The target was an SDR family oxidoreductase from Actinomycetes.

Target sequence: MIGHGEPACDATSPVQVAAMAGELDGPLDVLVNAAGGLPVPAAETPPLEALAQEWLSSVSANVLTAVLTTAAVRDRLAEGGAIVSIGSIGAERRGGSYGAAKAALAAWNASLAAELGPRDITCNVISSGYVTGTNFFGEGMTEERHRRLVEETLLKRPGTPDDIAETIFFLASAGARHITGQTIHVNGGAFTTR

Starting minibinder sequence: SVEEVLRRLAERSPDPAEFVESLAELFAGIPPVRVLVNLPANDDDDDDDDDDDDSTLFLVITVTDGEISASFLSFADFDDR

The predicted pose of the binder on its target:
Amino acid sequence: MIGHGEPACDATSPVQVAAMAGELDGPLDVLVNAAGGLPVPAAETPPLEALAQEWLSSVSANVLTAVLTTAAVRDRLAEGGAIVSIGSIGAERRGGSYGAAKAALAAWNASLAAELGPRDITCNVISSGYVTGTNFFGEGMTEERHRRLVEETLLKRPGTPDDIAETIFFLASAGARHITGQTIHVNGGAFTTR
Amino acid sequence: SVEEVLRRLAERSPDPAEFVESLAELFAGIPPVRVLVNLPANDDDDDDDDDDDDSTLFLVITVTDGEISASFLSFADFDDR
Repeated sequence: MIGHGEPACDATSPVQVAAMAGELDGPLDVLVNAAGGLPVPAAETPPLEALAQEWLSSVSANVLTAVLTTAAVRDRLAEGGAIVSIGSIGAERRGGSYGAAKAALAAWNASLAAELGPRDITCNVISSGYVTGTNFFGEGMTEERHRRLVEETLLKRPGTPDDIAETIFFLASAGARHITGQTIHVNGGAFTTR
Repeated sequence: SVEEVLRRLAERSPDPAEFVESLAELFAGIPPVRVLVNLPANDDDDDDDDDDDDSTLFLVITVTDGEISASFLSFADFDDR
């Protein structure tokens, strides 16, 4: 392919994130932290080393990226703005290192909301469940696993990317100005909170 | 243009492309707004000039006077190889 590649950033690198922030030329109204992923250790890595790499990578990819991006651009957020970060139902159950990282993201979000509330900026996490039309849950989705994940929902259907986008839009809207510091669960009822 | 950005995104990282399209359409109907989205990047383009598959893309969506534009942020000061 021709070397006209899309610019990419290691959002775990302060130097690269600072460079990204320097390319902004005005205020922001909304920040969406949607980067992250499920880490995969190299196939021949020794077991304890692989475990350590998995946990460090999970925190880096799912927490540090959001933390550094937010720190780099928060002074550009306008009053009345919103920060929305994508979490996971895995933070509540069976999520391993990824779930632990997404739980840490929610804890960070509460602290961030306390800091930015005086600037009338809201900060919330969307805890996503099973969503089709994406590789967020990996390429090994079997018909059996799909059926079981759908059965876990009260709505008896998977979510869609539109469901997540609509929730972000609402949280950024005038109607959501009193919602901050929260984790909003969007999972069709697969996990219910009190 | 938004269409060109979405096409390039779908080539580079098809998983978030539908999500980004939805965000752009939703924000199109409101007053001037700028949205920064950090997104995972996939290695869906084996062009050999950069293979950082776990990299992050930064996309800016700008809505002004009913016009929508979107662009990836340039890392000119950062992009030295």

All structures and effects on binding described here were computed, not measured.

The p.Leu26Ile and p.Phe72Tyr double mutant was predicted to bind the target worse than the starting design. Leu26, in the binder's second helix, had rested against target Ala165, Glu166 and Phe169, whereas isoleucine reached only Phe169. In the binder's third strand, Tyr72 kept target Glu6 but lost Pro7. The binder also shifted, and neither mutation could be blamed individually.

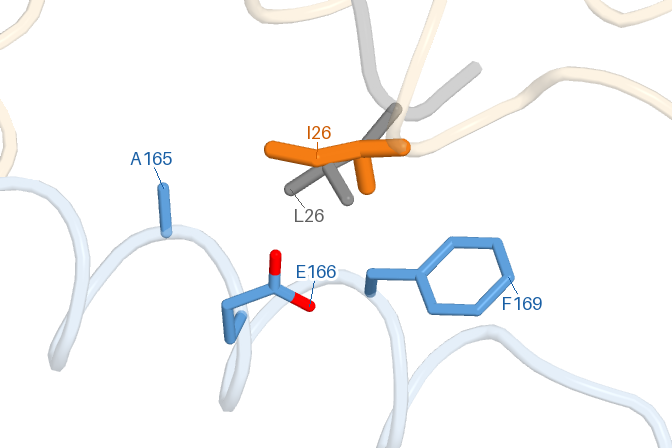
Binder p.Leu26Ile beside target Ala165, Glu166 and Phe169, with the old side chain gray, the new one orange and target residues blue. The close-ups each come from a single predicted structure, whose polar contacts are dashed; the text follows the consensus of the predictions, so the two can differ.

With p.Asp77Ser applied to the starting design, predicted binding was enhanced. Neither residue at this loop position touched the target consistently, so removing a charge may have acted indirectly. Binder Pro14 gained a backbone hydrogen bond with target Asn135, and binder Pro16 settled against target Gly133 and Thr134. This mutant became the best design so far, and p.Asp77Ser was carried forward.

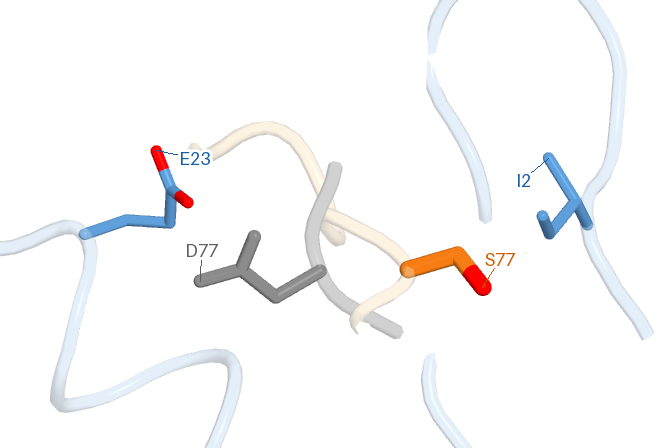
Binder p.Asp77Ser with target Ile2 and Glu23.

Together, p.Arg34Lys and p.Thr56Phe rendered the binder far less potent in the prediction. Arg34, in the binder's first strand, had formed a salt bridge with target Asp25 and backbone hydrogen bonds with Asp29 and Val30. Thr56, in its second strand, had paired with the backbone of target Cys9. The mutant could not be placed reliably, leaving the cause unresolved.

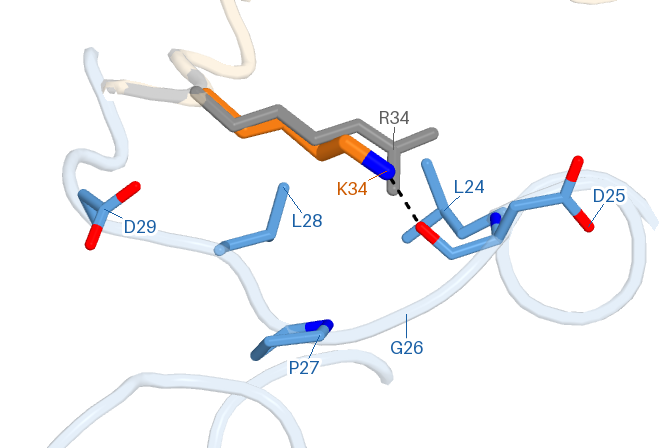
Binder p.Arg34Lys with target Leu24 through Asp29.

The p.Ser55Glu mutant was predicted to bind worse than the best design so far. The binder's loop serine had only grazed target Ala8 and Cys9. Glutamate made firmer contact with Ala8, but the salt bridge from binder Arg34 to target Asp25 disappeared. The local contacts did not explain the decline.

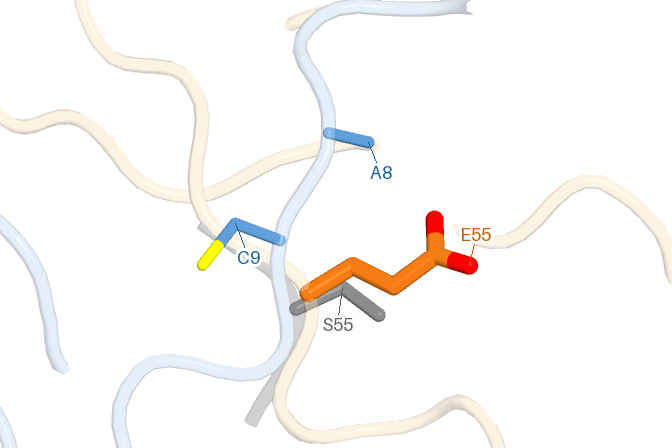
Binder p.Ser55Glu with target Ala8 and Cys9.

With p.Phe75Leu and p.Phe78Leu applied, binding was presumably maintained at about the same level. In the binder's tail, Phe75 had touched target Pro7, Gln16 and Ala19, while Leu75 met Cys9, Gln16 and Met20. Binder Leu78 reached target Ala19, where Phe78 had lacked a stable partner. This surface apparently accepted either hydrophobic pair, and losing the contacts of binder Pro14 and Pro16 brought no evident net cost. The mutations were not retained.

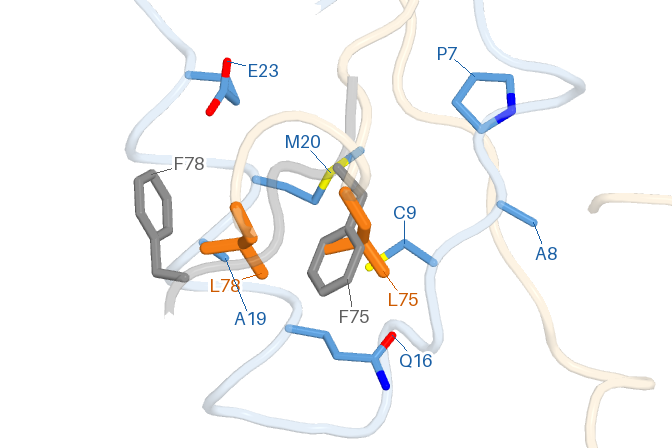
Binder p.Phe75Leu and p.Phe78Leu with target Pro7, Ala8, Cys9, Gln16, Ala19, Met20 and Glu23.

Combining p.Phe19Glu with p.Phe72Tyr made the modelled binder far less potent. Phe19, in the binder's second helix, had covered target Ile164, Ala165 and Ile168. Glutamate held none of them, and the binder moved, with its Tyr72 now touching target Glu6. A charge facing this nonpolar patch was a plausible cause, although the mutations were not separated.

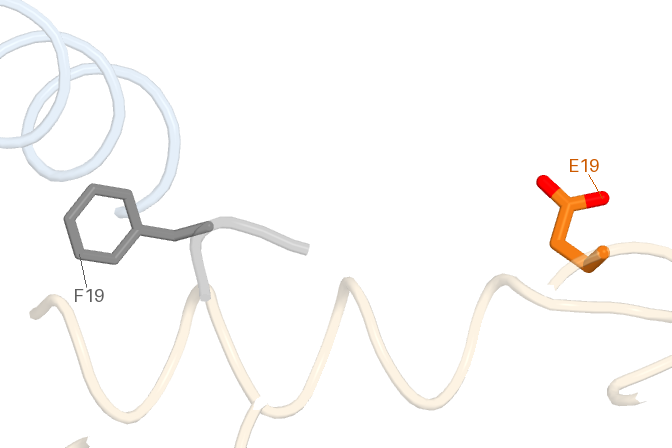
Binder p.Phe19Glu, with the old binder laid onto the new pose and no target residue close enough to be drawn.

The p.Phe27Tyr mutant was predicted to bind far worse. Phe27, in the same binder helix, had lain among target Val30, Phe169 and Ala172, but tyrosine retained only Phe169. This hydrophobic site probably offered neither room nor a hydrogen-bonding partner for the added hydroxyl.

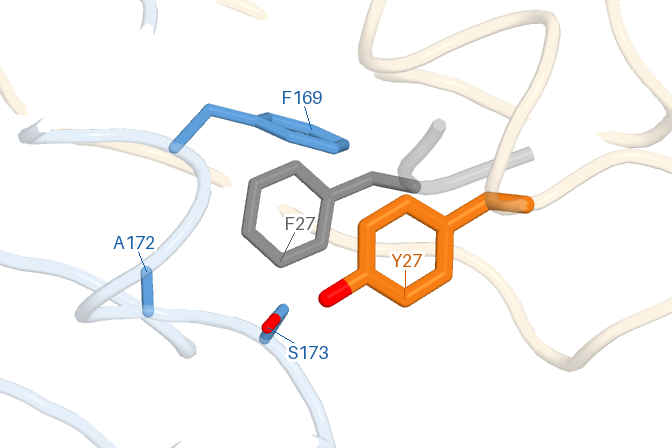
Binder p.Phe27Tyr near target Phe169, Ala172 and Ser173, with the old binder laid onto the new pose.

With p.Phe58Pro applied, computed binding was greatly reduced. Phe58, in the binder's second strand, had spanned target Cys9, Met20 and Thr69, and proline no longer reached Thr69. The smaller ring probably left the site underfilled, and proline, which lacks a backbone amide hydrogen, may also have disturbed the strand.

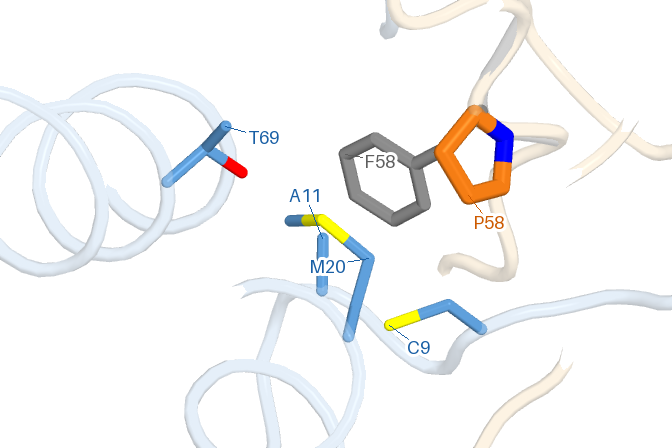
Binder p.Phe58Pro with target Cys9, Ala11, Met20 and Thr69.

The pairing of p.Leu39Gly and p.Phe58Gln left the binder far less potent in the prediction. Binder Leu39, in the first strand, had only brushed target Ala34 and Ala35, while binder Phe58 had supplied the packing just described. No dependable arrangement of the complex emerged. A more flexible strand, a polar group replacing the aromatic ring, or both could have been responsible.

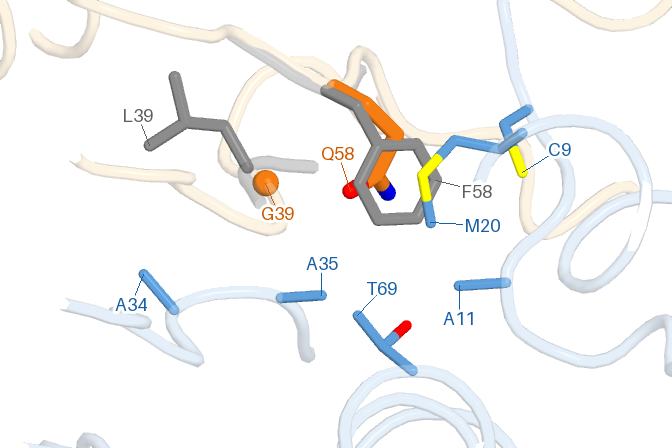
Binder p.Phe58Gln and p.Leu39Gly with target Cys9, Ala11, Met20, Ala34, Ala35 and Thr69.

The p.Arg12Lys mutant was expected to bind worse. Arg12, in the binder's first helix, had lightly touched target Glu6, Pro7 and Ala8, whereas lysine merely grazed Gly5. Keeping the positive charge was apparently insufficient, although such marginal contacts explained little.

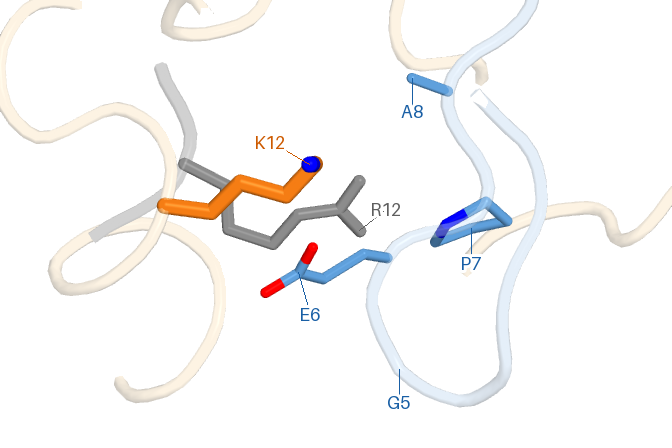
Binder p.Arg12Lys with target Gly5, Glu6, Pro7 and Ala8.

With p.Leu26Val applied, predicted binding fell sharply. Binder Val26 kept target Glu166 and Phe169 but lost Ala165, as isoleucine had. Both replacements branch at the beta carbon and suit helices less well than leucine, so poorer reach and a less stable helix may each have contributed.

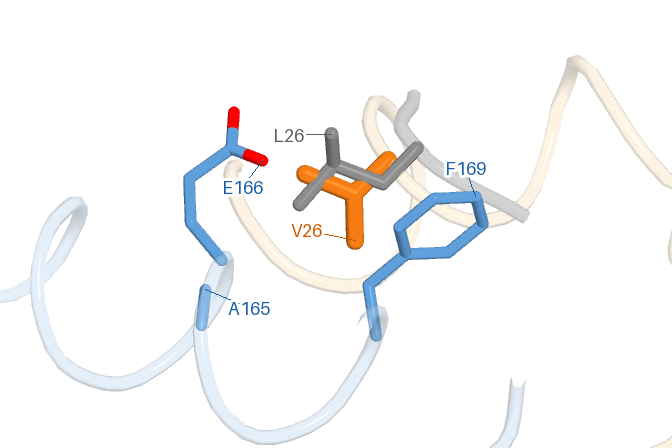
Binder p.Leu26Val with target Ala165, Glu166 and Phe169.

The mutation p.Phe19Ile rendered the binder less potent, according to the prediction. Isoleucine still met target Ile164 and Ala165 but exchanged Ile168 for Pro161. Hydrophobicity alone therefore seemed insufficient, and the larger phenyl ring probably covered this stretch of target helix better.

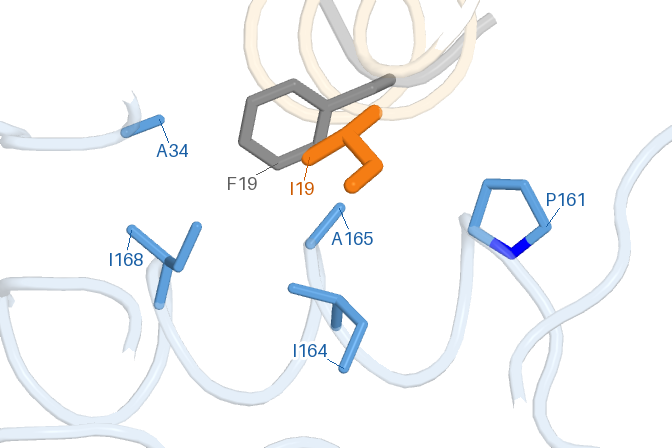
Binder p.Phe19Ile with target Ala34, Pro161, Ile164, Ala165 and Ile168.

The p.Phe19Tyr and p.Pro40Phe double mutant was predicted to bind far worse. Binder Tyr19 kept target Ile164 and Ile168 but lost Ala165. At the end of the binder's first strand, Phe40 pressed against target Ala35 and Gly36, which proline had only skimmed. A hydroxyl on the nonpolar patch may have been costly, but its effect could not be distinguished from that of replacing the rigid proline.

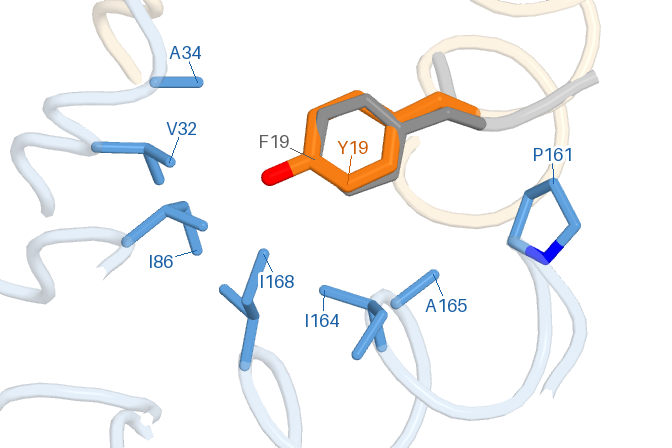
Binder p.Phe19Tyr with target Val32, Ala34, Ile86, Pro161, Ile164, Ala165 and Ile168.

With p.Arg12Tyr applied, binding was presumably reduced. The tyrosine made only glancing contact with target Pro7, and the binder shifted. As with lysine, the contacts gave no clear reason, although arginine's long reach may have suited the target's N-terminal loop.

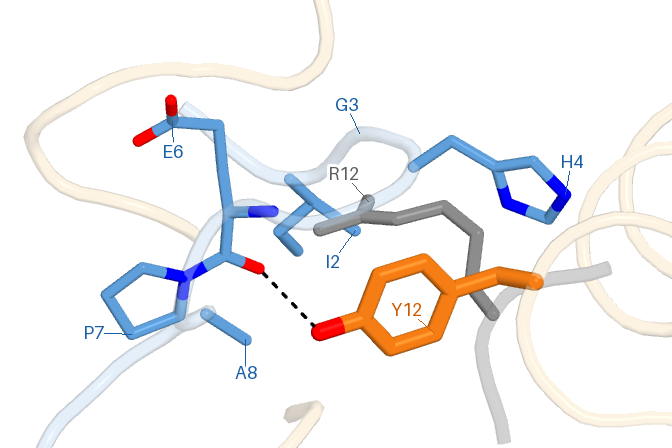
Binder p.Arg12Tyr with target Ile2, Gly3, His4, Glu6, Pro7 and Ala8.

Together, p.Asp15Arg and p.Asp53Ile rendered the binder more potent in the prediction. Asp15, early in the binder's second helix, had scarcely met target Ala34. Arginine hydrogen-bonded to the backbone of target Val131 and lay along Val131, Gly133 and Pro161. In the binder's aspartate-rich loop, Asp53 had lacked a lasting partner, whereas isoleucine nestled among target Leu38, Pro39, Ser57 and Ala61. Binder Glu18 also gained hydrogen bonds to target Thr134, while binder Pro14 and Pro16 lost their earlier interactions with that loop. Both mutations plausibly helped by adding buried surface, but neither was tested alone. Both were retained.

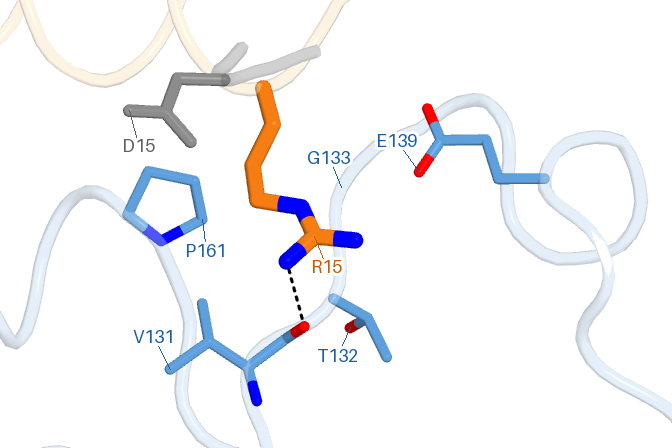
Binder p.Asp15Arg near target Val131, Thr132, Gly133, Glu139 and Pro161, with the old binder laid onto the new pose.

The best design overall thus carried p.Asp15Arg, p.Asp53Ile and p.Asp77Ser. It was predicted, with a confidently modelled interface, to bind far better than the starting design.

Final minibinder sequence: SVEEVLRRLAERSPRPAEFVESLAELFAGIPPVRVLVNLPANDDDDDDDDDDIDSTLFLVITVTDGEISASFLSFASFDDR

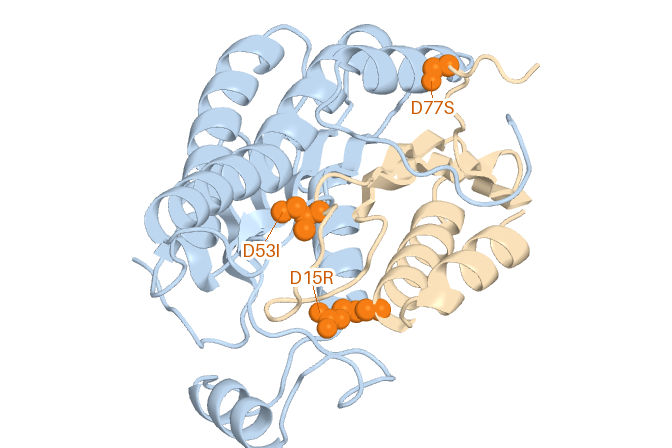
The final complex, with the target pale blue, the binder pale orange and side chains that differ from the start as orange spheres.

Overall, the predictions favored a hydrophobic helix face on the binder, with Phe19, Leu23, Leu26 and Phe27 covering target Ile164, Ala165, Ile168, Phe169 and Ala172. Binder Arg34, Leu36 and Asn38 paired with the target backbone from Asp29 to Ala35, while binder Thr56 and Phe58 held the region around target Cys9 and Met20. At the edges, the predictions favored keeping binder Arg12, using serine at position 77, and combining a long hydrogen-bond donor at 15 with a hydrophobic side chain at 53. Binder positions 75 and 78 tolerated a joint change to leucine. The changes to avoid, on these predictions, were beta-branched residues at binder positions 19 and 26, a hydroxyl at 27, proline at 58 and glutamate at 55. Polar groups at 19 and 58 also appeared unfavorable, although they were tested only alongside other mutations.